Engineer: The target is acyl carrier protein: MAQSENEILDGIAELVNEETGLPKESVEMDKSFTDDLDIDSLSMTSIVVHAEEKFGVTIPDEDSKNLRTVRDVVAYIQQAQG

The starting nanobody, numbered sequentially along its chain, is: QVQLQESGGGLVQPGGSLRLSCAASGFTADPRQMSWVRQAPGEGREWVSTISASSGRTYYDDSVKGRFTIARDNVKNTLYLLMDSLKSDDTAVYYCTTLLADYETGITYHVWGQGTQVTVSS

The predicted pose of the binder on its target:
């Protein structure tokens, strides 16, 4: 069963905080990882790797390139949980 | 303290192959992931490949997928990058990095090596 958007958002915010130190409250659905949160490609990869483990999903590298915003990632994970 | 040292770089012709190594030494914490990142002159750092410590799953940037292979030897505590079908665009300094976590805070941090130069030129 897929988690709610808010449950997934909270988990993503935790991963971003662990990787970057940004407050979880800064991680909002409309924010872009690179443009708004200033997350570089290595840090983004780290977040994706641990999101797969945390949420029990697989995010292929090609798909992760197209996940620009927090909303994109939350929606992808929810759909992947199926 | 963890120290990373890359080796195996060099000058190679287009279409050639290289194997990079990254040896870890010093105080060893359990890394959560190990990665290769490269930087060409005048450009920012570009992530290349990652291997997860827990799952062993490998990840690649599209520009190197199918040509590069990341591998880890846990006995030797060594990370490898096997590079085939090298192109001039692969010319860069290649860095090894590991992701560690502070046990008390849970905050993660990256440890970086000094880099090894790869030059692909005819």
């Amino acid at each position: 069963m897929a988690q709610s958007e808010n449950e997934i958002l909270d988990g993503i915010a935790e991963l971003v905080n662990e990787e970057t130190g940004l407050p979880k409250e800064s991680v909002e659905m409309d924010k872009s990882f690179t443009d708004d949160l200033d997350i570089d490609s290595l840090s983004m990869t780290s977040i994706v790797v641990h999101a797969e483990e945390k949420f029990g999903v697989t995010i292929p590298d090609e798909d992760s390139k197209n996940l620009r915003t927090v909303r994109d990632v939350v929606a992808y994970i929810q759909q992947a949980q199926g | 303290q963890v120290q990373l040292q890359e080796s195996g770089g060099g000058l190679v012709q287009p279409g050639g192959s290289l194997r990079l190594s990254c040896a870890a030494s010093g105080f060893t914490a359990d890394p959560r992931q190990m990665s290769w990142v490269r930087q060409a002159p005048g450009e920012g750092r570009e992530w290349v490949s990652t291997i997860s410590a827990s799952s062993g799953r490998t990840y690649y940037d599209d520009s190197v997928k199918g040509r590069f292979t990341i591998a880890r030897d846990n006995v030797k505590n060594t990370l490898y990058l096997l590079m085939d079908s090298l192109k001039s665009d692969d010319t860069a300094v290649y860095y090894c990095t590991t992701l560690l976590a502070d046990y008390e805070t849970g905050i993660t941090y990256h440890v970086w090596g000094q880099g090894t130069q790869v030059t692909v030129s005819s």

Analyst: All structures and binding effects here are computed predictions, and none is a measurement.

Engineer: The first trial is Tyr59Phe, in the binder's CDR2. What happens?

Analyst: Predicted binding is greatly reduced. Tyr59 lies against target Val49 and Glu52 and hydrogen-bonds to that glutamate. Phenylalanine keeps the ring but lacks the hydroxyl, and the variant has no reliable bound model, which suggests that the hydroxyl matters. The starting design remains the current lead.

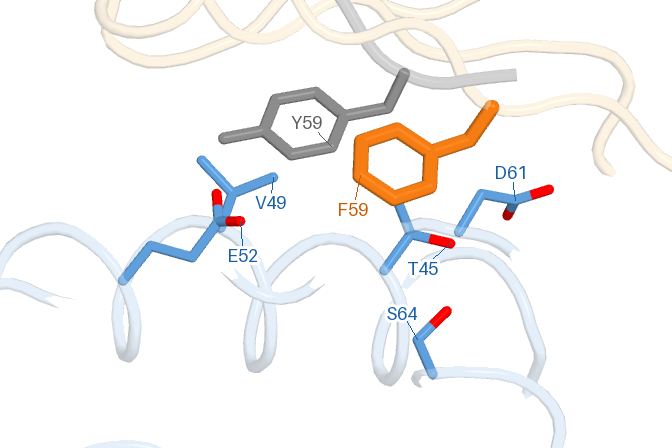
Tyr59Phe, with the old side chain in gray, the new one in orange, and target Thr45, Val49, Glu52, Asp61 and Ser64 in blue. The close-ups each come from a single predicted structure, whose polar contacts are dashed; the text goes by what most predictions agree on, which may be fewer bonds.

Engineer: What about Ser52Tyr, also in CDR2?

Analyst: It sharply reduces predicted binding and is dropped. The serine hydrogen-bonds to target Glu53, whereas the tyrosine variant cannot be placed with confidence. A large ring probably does not fit where a small hydroxyl does.

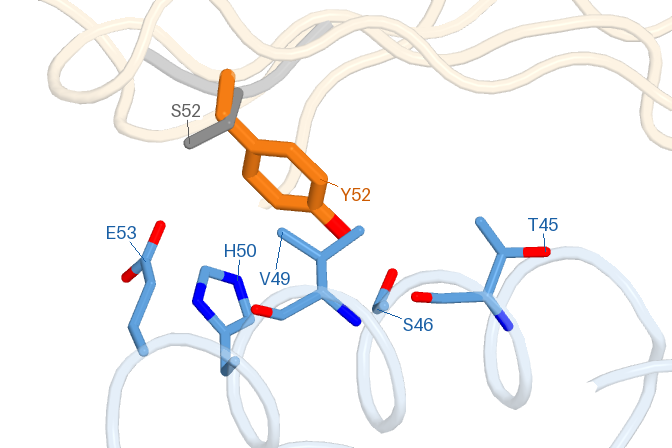
Ser52Tyr laid onto the earlier design's pose, with target Thr45, Ser46, Val49, His50 and Glu53.

Engineer: How does Tyr59Ile fare?

Analyst: Predicted binding is strongly reduced, so tyrosine stays. No dependable complex emerges. Isoleucine is hydrophobic, but it has neither the flat ring that meets target Val49 nor a group to hydrogen-bond with Glu52.

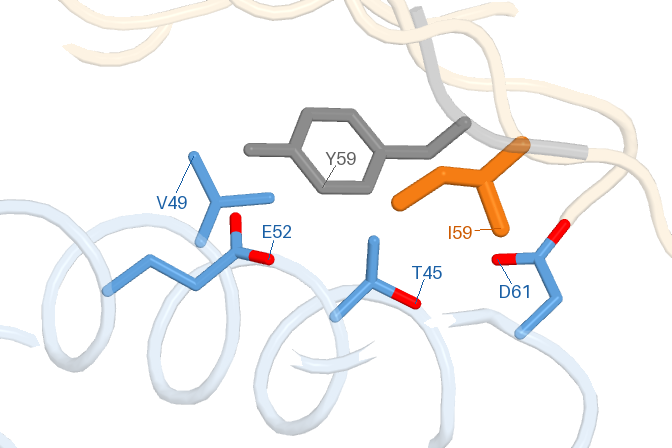
Tyr59Ile, with target Thr45, Val49, Glu52 and Asp61.

Engineer: And Arg32Lys, in the binder's CDR1?

Analyst: Predicted binding is improved, and this variant becomes the current lead. Both side chains are long and positive, and both rest against target His50, so the contacts do not explain the gain.

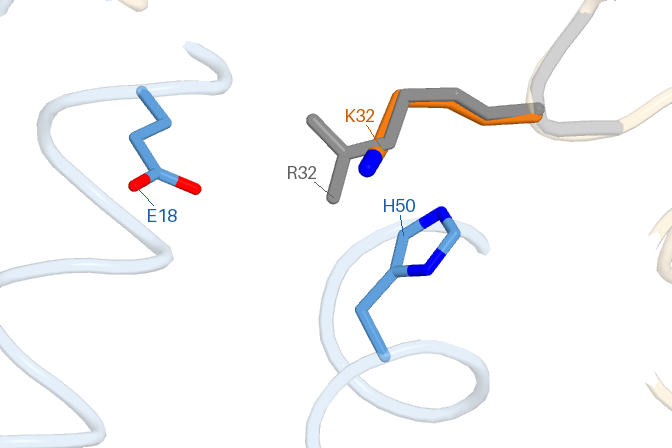
Arg32Lys, with target Glu18 and His50.

Engineer: What does Gly106Asp do in CDR3?

Analyst: It reduces predicted binding and is not kept. Either residue only grazes target Glu18. Elsewhere, binder Tyr59 stops packing against target Glu52, and binder Tyr60 loses its backbone hydrogen bond to target Asp61. A negative charge near a glutamate may be unfavorable enough to disturb the wider fit.

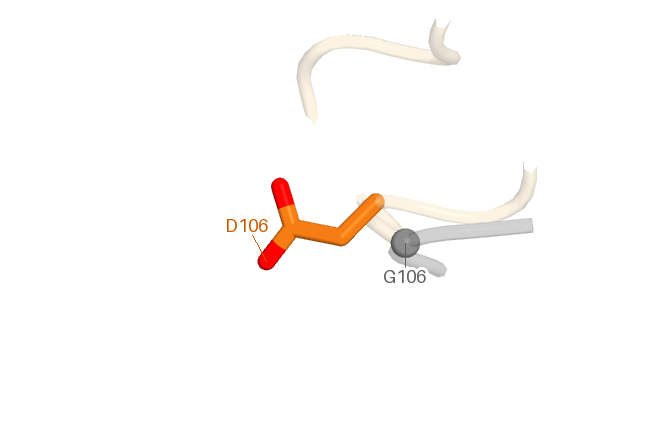
Gly106Asp, with no target residue near enough to be drawn.

Engineer: Next door in that loop, what comes of Ile107Thr?

Analyst: Predicted binding is essentially unchanged, and the current lead keeps isoleucine. Both residues sit against target Glu18. Threonine is smaller and more polar but similarly branched, which seems sufficient for this contact.

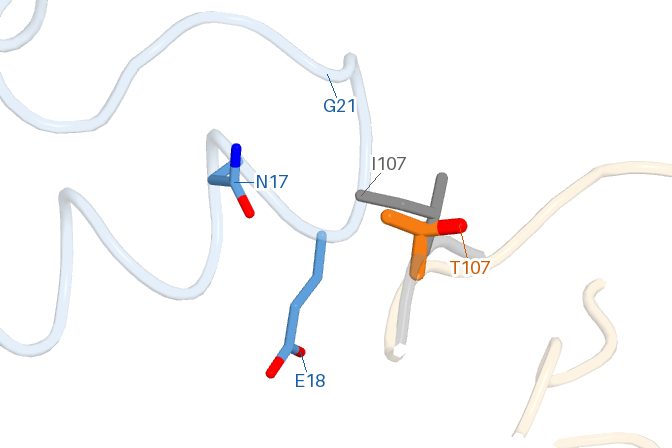
Ile107Thr, with target Asn17, Glu18 and Gly21.

Engineer: How about Ser55Asn and Arg57Pro in CDR2, together with Ile107His in CDR3?

Analyst: Predicted binding is greatly reduced, and none is carried forward. In the current lead, Ser55 brushes target Glu53, Arg57 forms a salt bridge with target Glu52, and Ile107 leans on target Glu18. The variant has no trustworthy placement. Proline removes the charge and restricts the backbone, making it a plausible cause, but the trial does not separate the mutations.

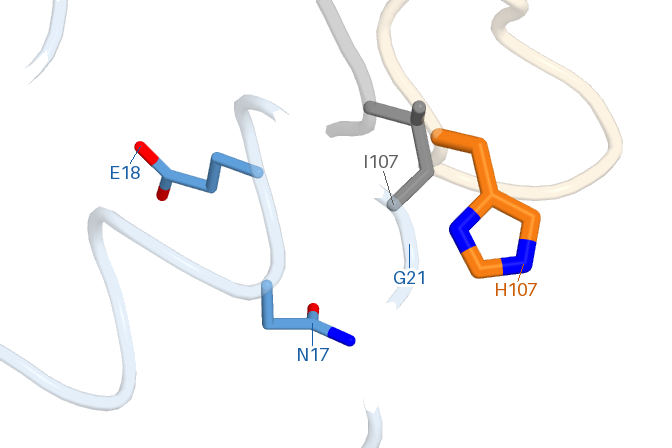
Ile107His, with target Asn17, Glu18 and Gly21.

Engineer: What is the result of Arg57Lys alone?

Analyst: Predicted binding is reduced, so the current lead stands. Lysine keeps the salt bridge to target Glu52, leaving no obvious lost contact to blame. Arginine's broad, flat end group may offer better hydrogen-bond geometry than lysine's amine.

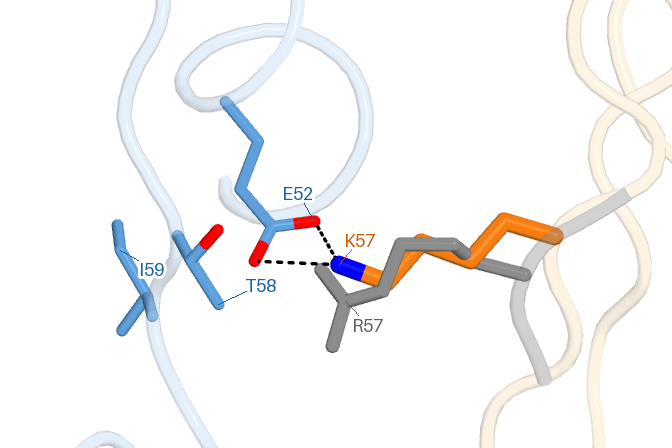
Arg57Lys, with target Glu52, Thr58 and Ile59.

Engineer: The next trial combines Lys32Arg in CDR1, Arg57His in CDR2 and Leu100Phe in CDR3. How does it compare?

Analyst: The combination improves predicted binding, and all three mutations enter the current lead. The restored Arg32 keeps the contact with target His50 and adds a salt bridge to Glu53. His57 replaces the salt bridge to target Glu52 with a hydrogen bond, and also packs against target Thr58. Neither leucine nor phenylalanine at binder position 100 touches the target consistently.

Other binder residues adjust too. Ser52 trades its hydrogen bond to target Glu53 for packing against Val49, Ser55 gains a hydrogen bond to target Glu52, and Tyr59 now meets target Thr45. Meanwhile, Val37 loses contact with target Leu42, and Trp47 loses its backbone hydrogen bond to target Ser41. CDR2 may be settling better against the target helix, but no single mutation can take the credit.

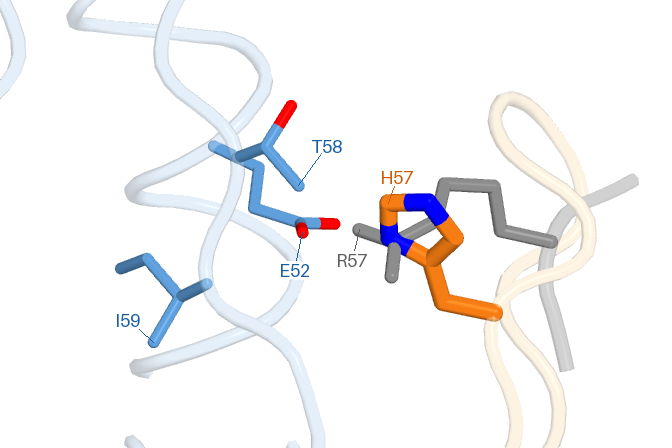
Arg57His, with target Glu52, Thr58 and Ile59.

Engineer: What follows from Ser52Val and Thr58Arg in the binder's CDR2, plus Tyr103Phe in CDR3?

Analyst: A large reduction in predicted binding, so the set is discarded. Beforehand, binder Ser52 sits against target Val49, binder Thr58 skims target Asp61, and binder Tyr103 has no lasting target contact. Afterward, the complex is too uncertain to interpret. Branched valine might crowd position 52, as tyrosine may have, though either accompanying mutation could be responsible.

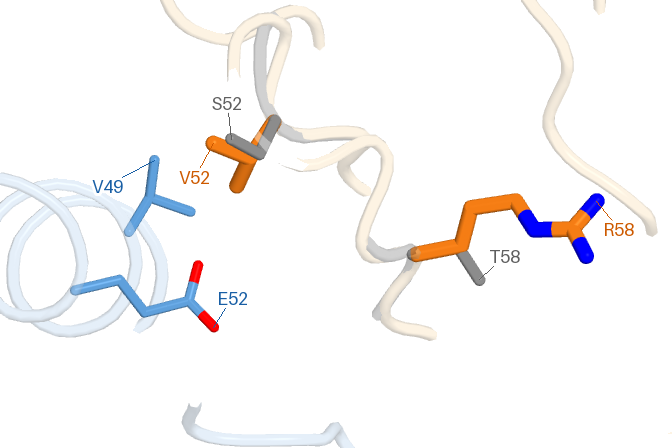
Ser52Val and Thr58Arg overlaid on the earlier design's pose, with target Val49 and Glu52.

Engineer: And Arg32Leu, Tyr59Asn and Leu99Asn, one in each CDR?

Analyst: Predicted binding is severely reduced, and the current lead is retained. Binder Arg32 and Leu99 both contact target His50, and the arginine also pairs with Glu53. Binder Tyr59 by now nestles against target Thr45, Val48, Val49 and Asp61, hydrogen-bonding to Glu52 and the backbone of target Ile59. The mutations remove a charge, an aromatic ring and a hydrophobic contact, but their shares of the loss are unknown, and no credible bound arrangement results.

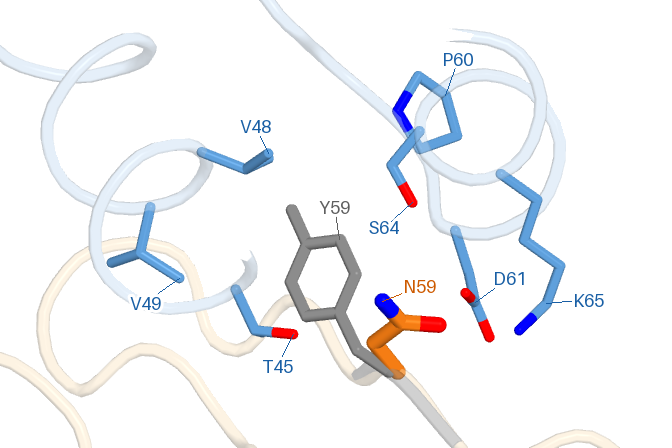
Tyr59Asn superimposed on the earlier design's pose, with target residues including Thr45, Val48, Val49 and Asp61.

Engineer: What about Arg32Asn and Ser35Met in CDR1, with Tyr59Phe?

Analyst: These greatly reduce predicted binding and are left behind. The variant's position on the target is unresolved. Asparagine cannot reproduce Arg32's salt bridge to target Glu53, and methionine adds bulk where Ser35 just reaches target Leu42. Tyr59Phe was damaging alone in the starting design, so the missing hydroxyl could be enough here too.

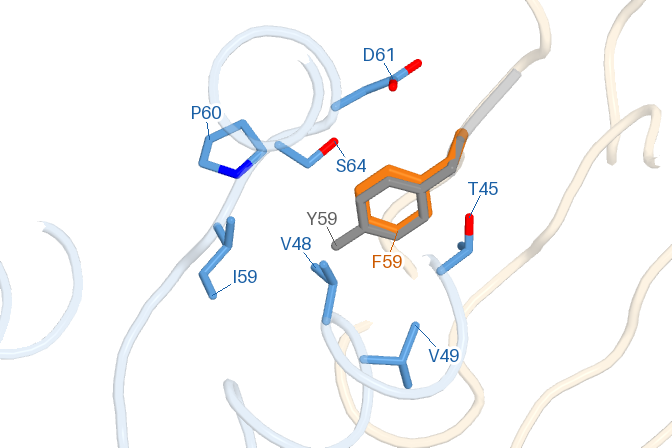
Tyr59Phe laid onto the earlier design's pose, with target residues including Thr45, Val48, Val49 and Ile59.

Engineer: How does Gly106Lys, in CDR3, turn out?

Analyst: Predicted binding is improved, and Lys106 joins the current lead. Like glycine, it makes only glancing contact with target Glu18, with no new salt bridge. Since aspartate here had the opposite effect, longer-range attraction to this acidic target is a reasonable inference.

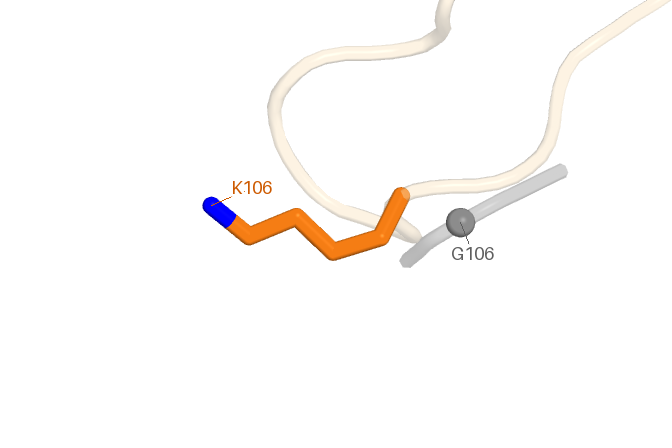
Gly106Lys, with no target residue within drawing distance.

Engineer: Next come Arg32Phe, His57Lys and Leu99Gln, across the three CDRs. What is their effect?

Analyst: Predicted binding is reduced by a wide margin, and none is adopted. The original residues supply packing against target His50 and Thr58, a salt bridge to Glu53 and a hydrogen bond to Glu52. Their replacements yield no reliable complex. Lysine at binder position 57 already did worse than arginine, but the changes around target His50 may matter as much.

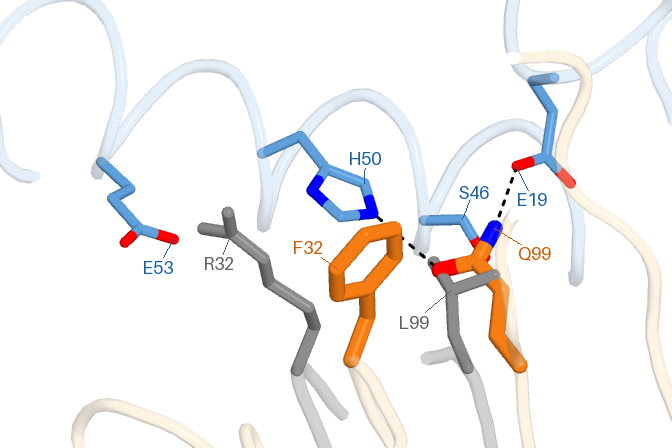
Arg32Phe and Leu99Gln, with target Glu19, Ser46, His50 and Glu53.

Engineer: What happens with Gln33Asn, in CDR1?

Analyst: It greatly reduces predicted binding, so glutamine stays. Gln33 packs against target Ser46 and hydrogen-bonds to it. With asparagine the binder shifts: residue 33 merely brushes target Thr20 and Asp38, and binder Arg32 loses its packing against target His50. The amide is the same but the side chain is one carbon shorter, so reach appears important.

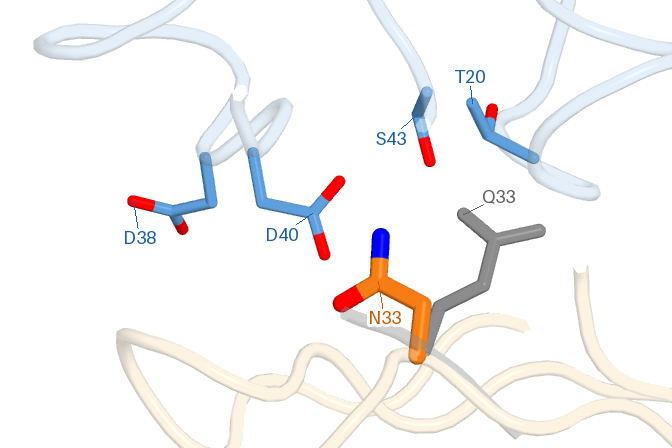
Gln33Asn with the old binder laid onto the new pose, showing target Thr20, Asp38, Asp40 and Ser43.

Engineer: And Thr105Tyr, in CDR3?

Analyst: This improves predicted binding and becomes the current lead. Neither residue holds a steady contact with the target. Elsewhere, binder Ser54 gains a hydrogen bond to target Glu53, while binder Thr108 gains a backbone-to-backbone hydrogen bond with target Glu18 and a hydrogen bond to Glu19. These bonds also appear in the starting design. Tyrosine may help recover them indirectly by influencing the loop's shape.

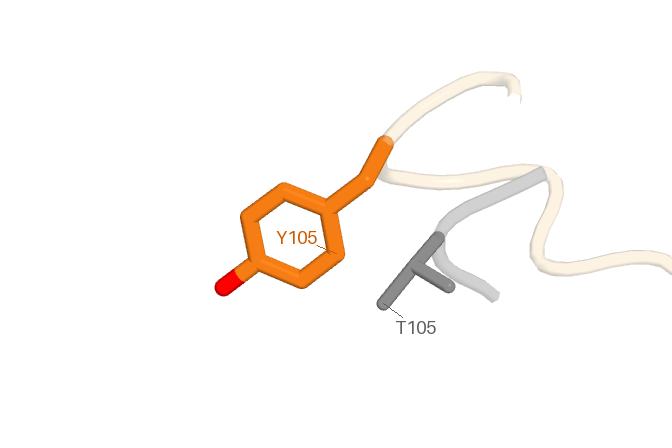
Thr105Tyr with the old binder laid onto the new pose and no target residue close enough to show.

Engineer: What does Gln33Tyr do in CDR1?

Analyst: Predicted binding is sharply reduced, and the mutation is not kept. Glutamine's contact with target Ser46 gives way to a model with no dependable placement. Taken with the asparagine result, this suggests that the site needs a particular length and shape as well as hydrogen-bonding ability.

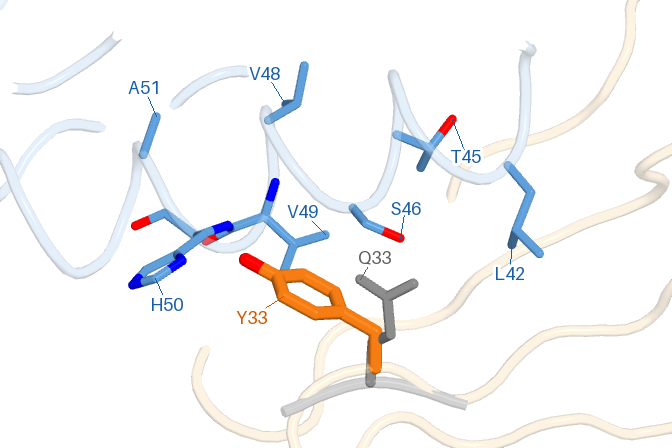
Gln33Tyr overlaid on the earlier design's pose, with target residues including Leu42, Thr45, Ser46, Val49 and His50.

Engineer: How about Tyr59Met, in CDR2?

Analyst: It leaves predicted binding greatly reduced, so tyrosine is retained. No convincing complex forms in the model. Flexible methionine probably cannot match the ring's fit against target Thr45, Val48, Val49 and Asp61, and it has no hydroxyl to offer target Glu52 or the Ile59 backbone.

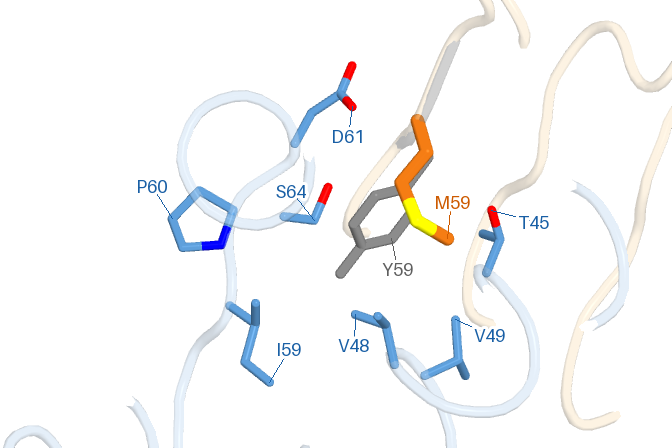
Tyr59Met superimposed on the earlier design's pose, with target residues including Thr45, Val48, Val49, Ile59 and Asp61.

Engineer: Which design is best overall?

Analyst: It is the current lead, carrying Arg57His, Leu100Phe, Thr105Tyr and Gly106Lys, with position 32 back at arginine. Its predicted binding is greatly improved over the start, and its interface is modelled with confidence.

Its sequence is: QVQLQESGGGLVQPGGSLRLSCAASGFTADPRQMSWVRQAPGEGREWVSTISASSGHTYYDDSVKGRFTIARDNVKNTLYLLMDSLKSDDTAVYYCTTLFADYEYKITYHVWGQGTQVTVSS

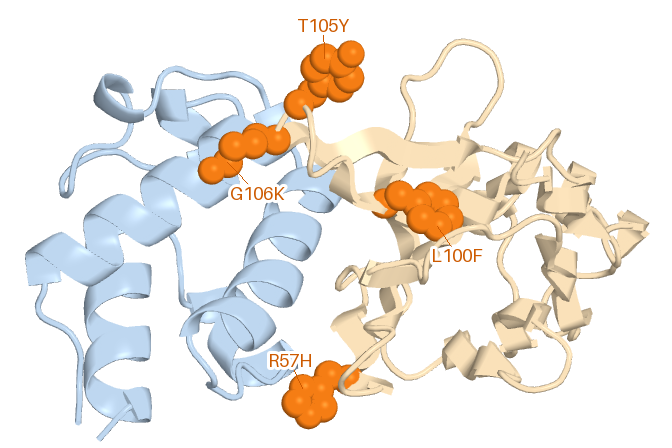
The whole final complex, with the target in pale blue, the binder in pale orange and the side chains that differ from the start as orange spheres.

Engineer: What does this target want from a binder?

Analyst: The predictions favor close packing along the target helix bearing Leu42, Thr45 and Val49, with polar partners for the surrounding acids. Binder Tyr59 supplies both a ring and a hydroxyl, and Gln33 supplies an amide long enough to reach target Ser46. A small serine suits binder position 52, while Ser54, Ser55 and His57 hydrogen-bond to target Glu52 or Glu53. A long, positive side chain at binder position 32 suits the patch around target His50.

The binder's framework contributes too: Trp47 and Trp112 cover target Leu42, Asp62 pairs with target Lys65, and the binder's own Lys65 pairs with target Asp61 and Glu62. In CDR3, Thr108 and His110 provide hydrogen bonds to the target's Glu18 and Glu19 patch, and binder Tyr105 and Lys106 are favored despite little direct contact.

The predictions argue against replacing binder Tyr59, shortening or enlarging Gln33, adding bulk at position 52, using lysine at 57 or placing an acid at 106. Even conservative swaps can cost predicted binding where a hydroxyl or a side chain's reach appears to set the fit.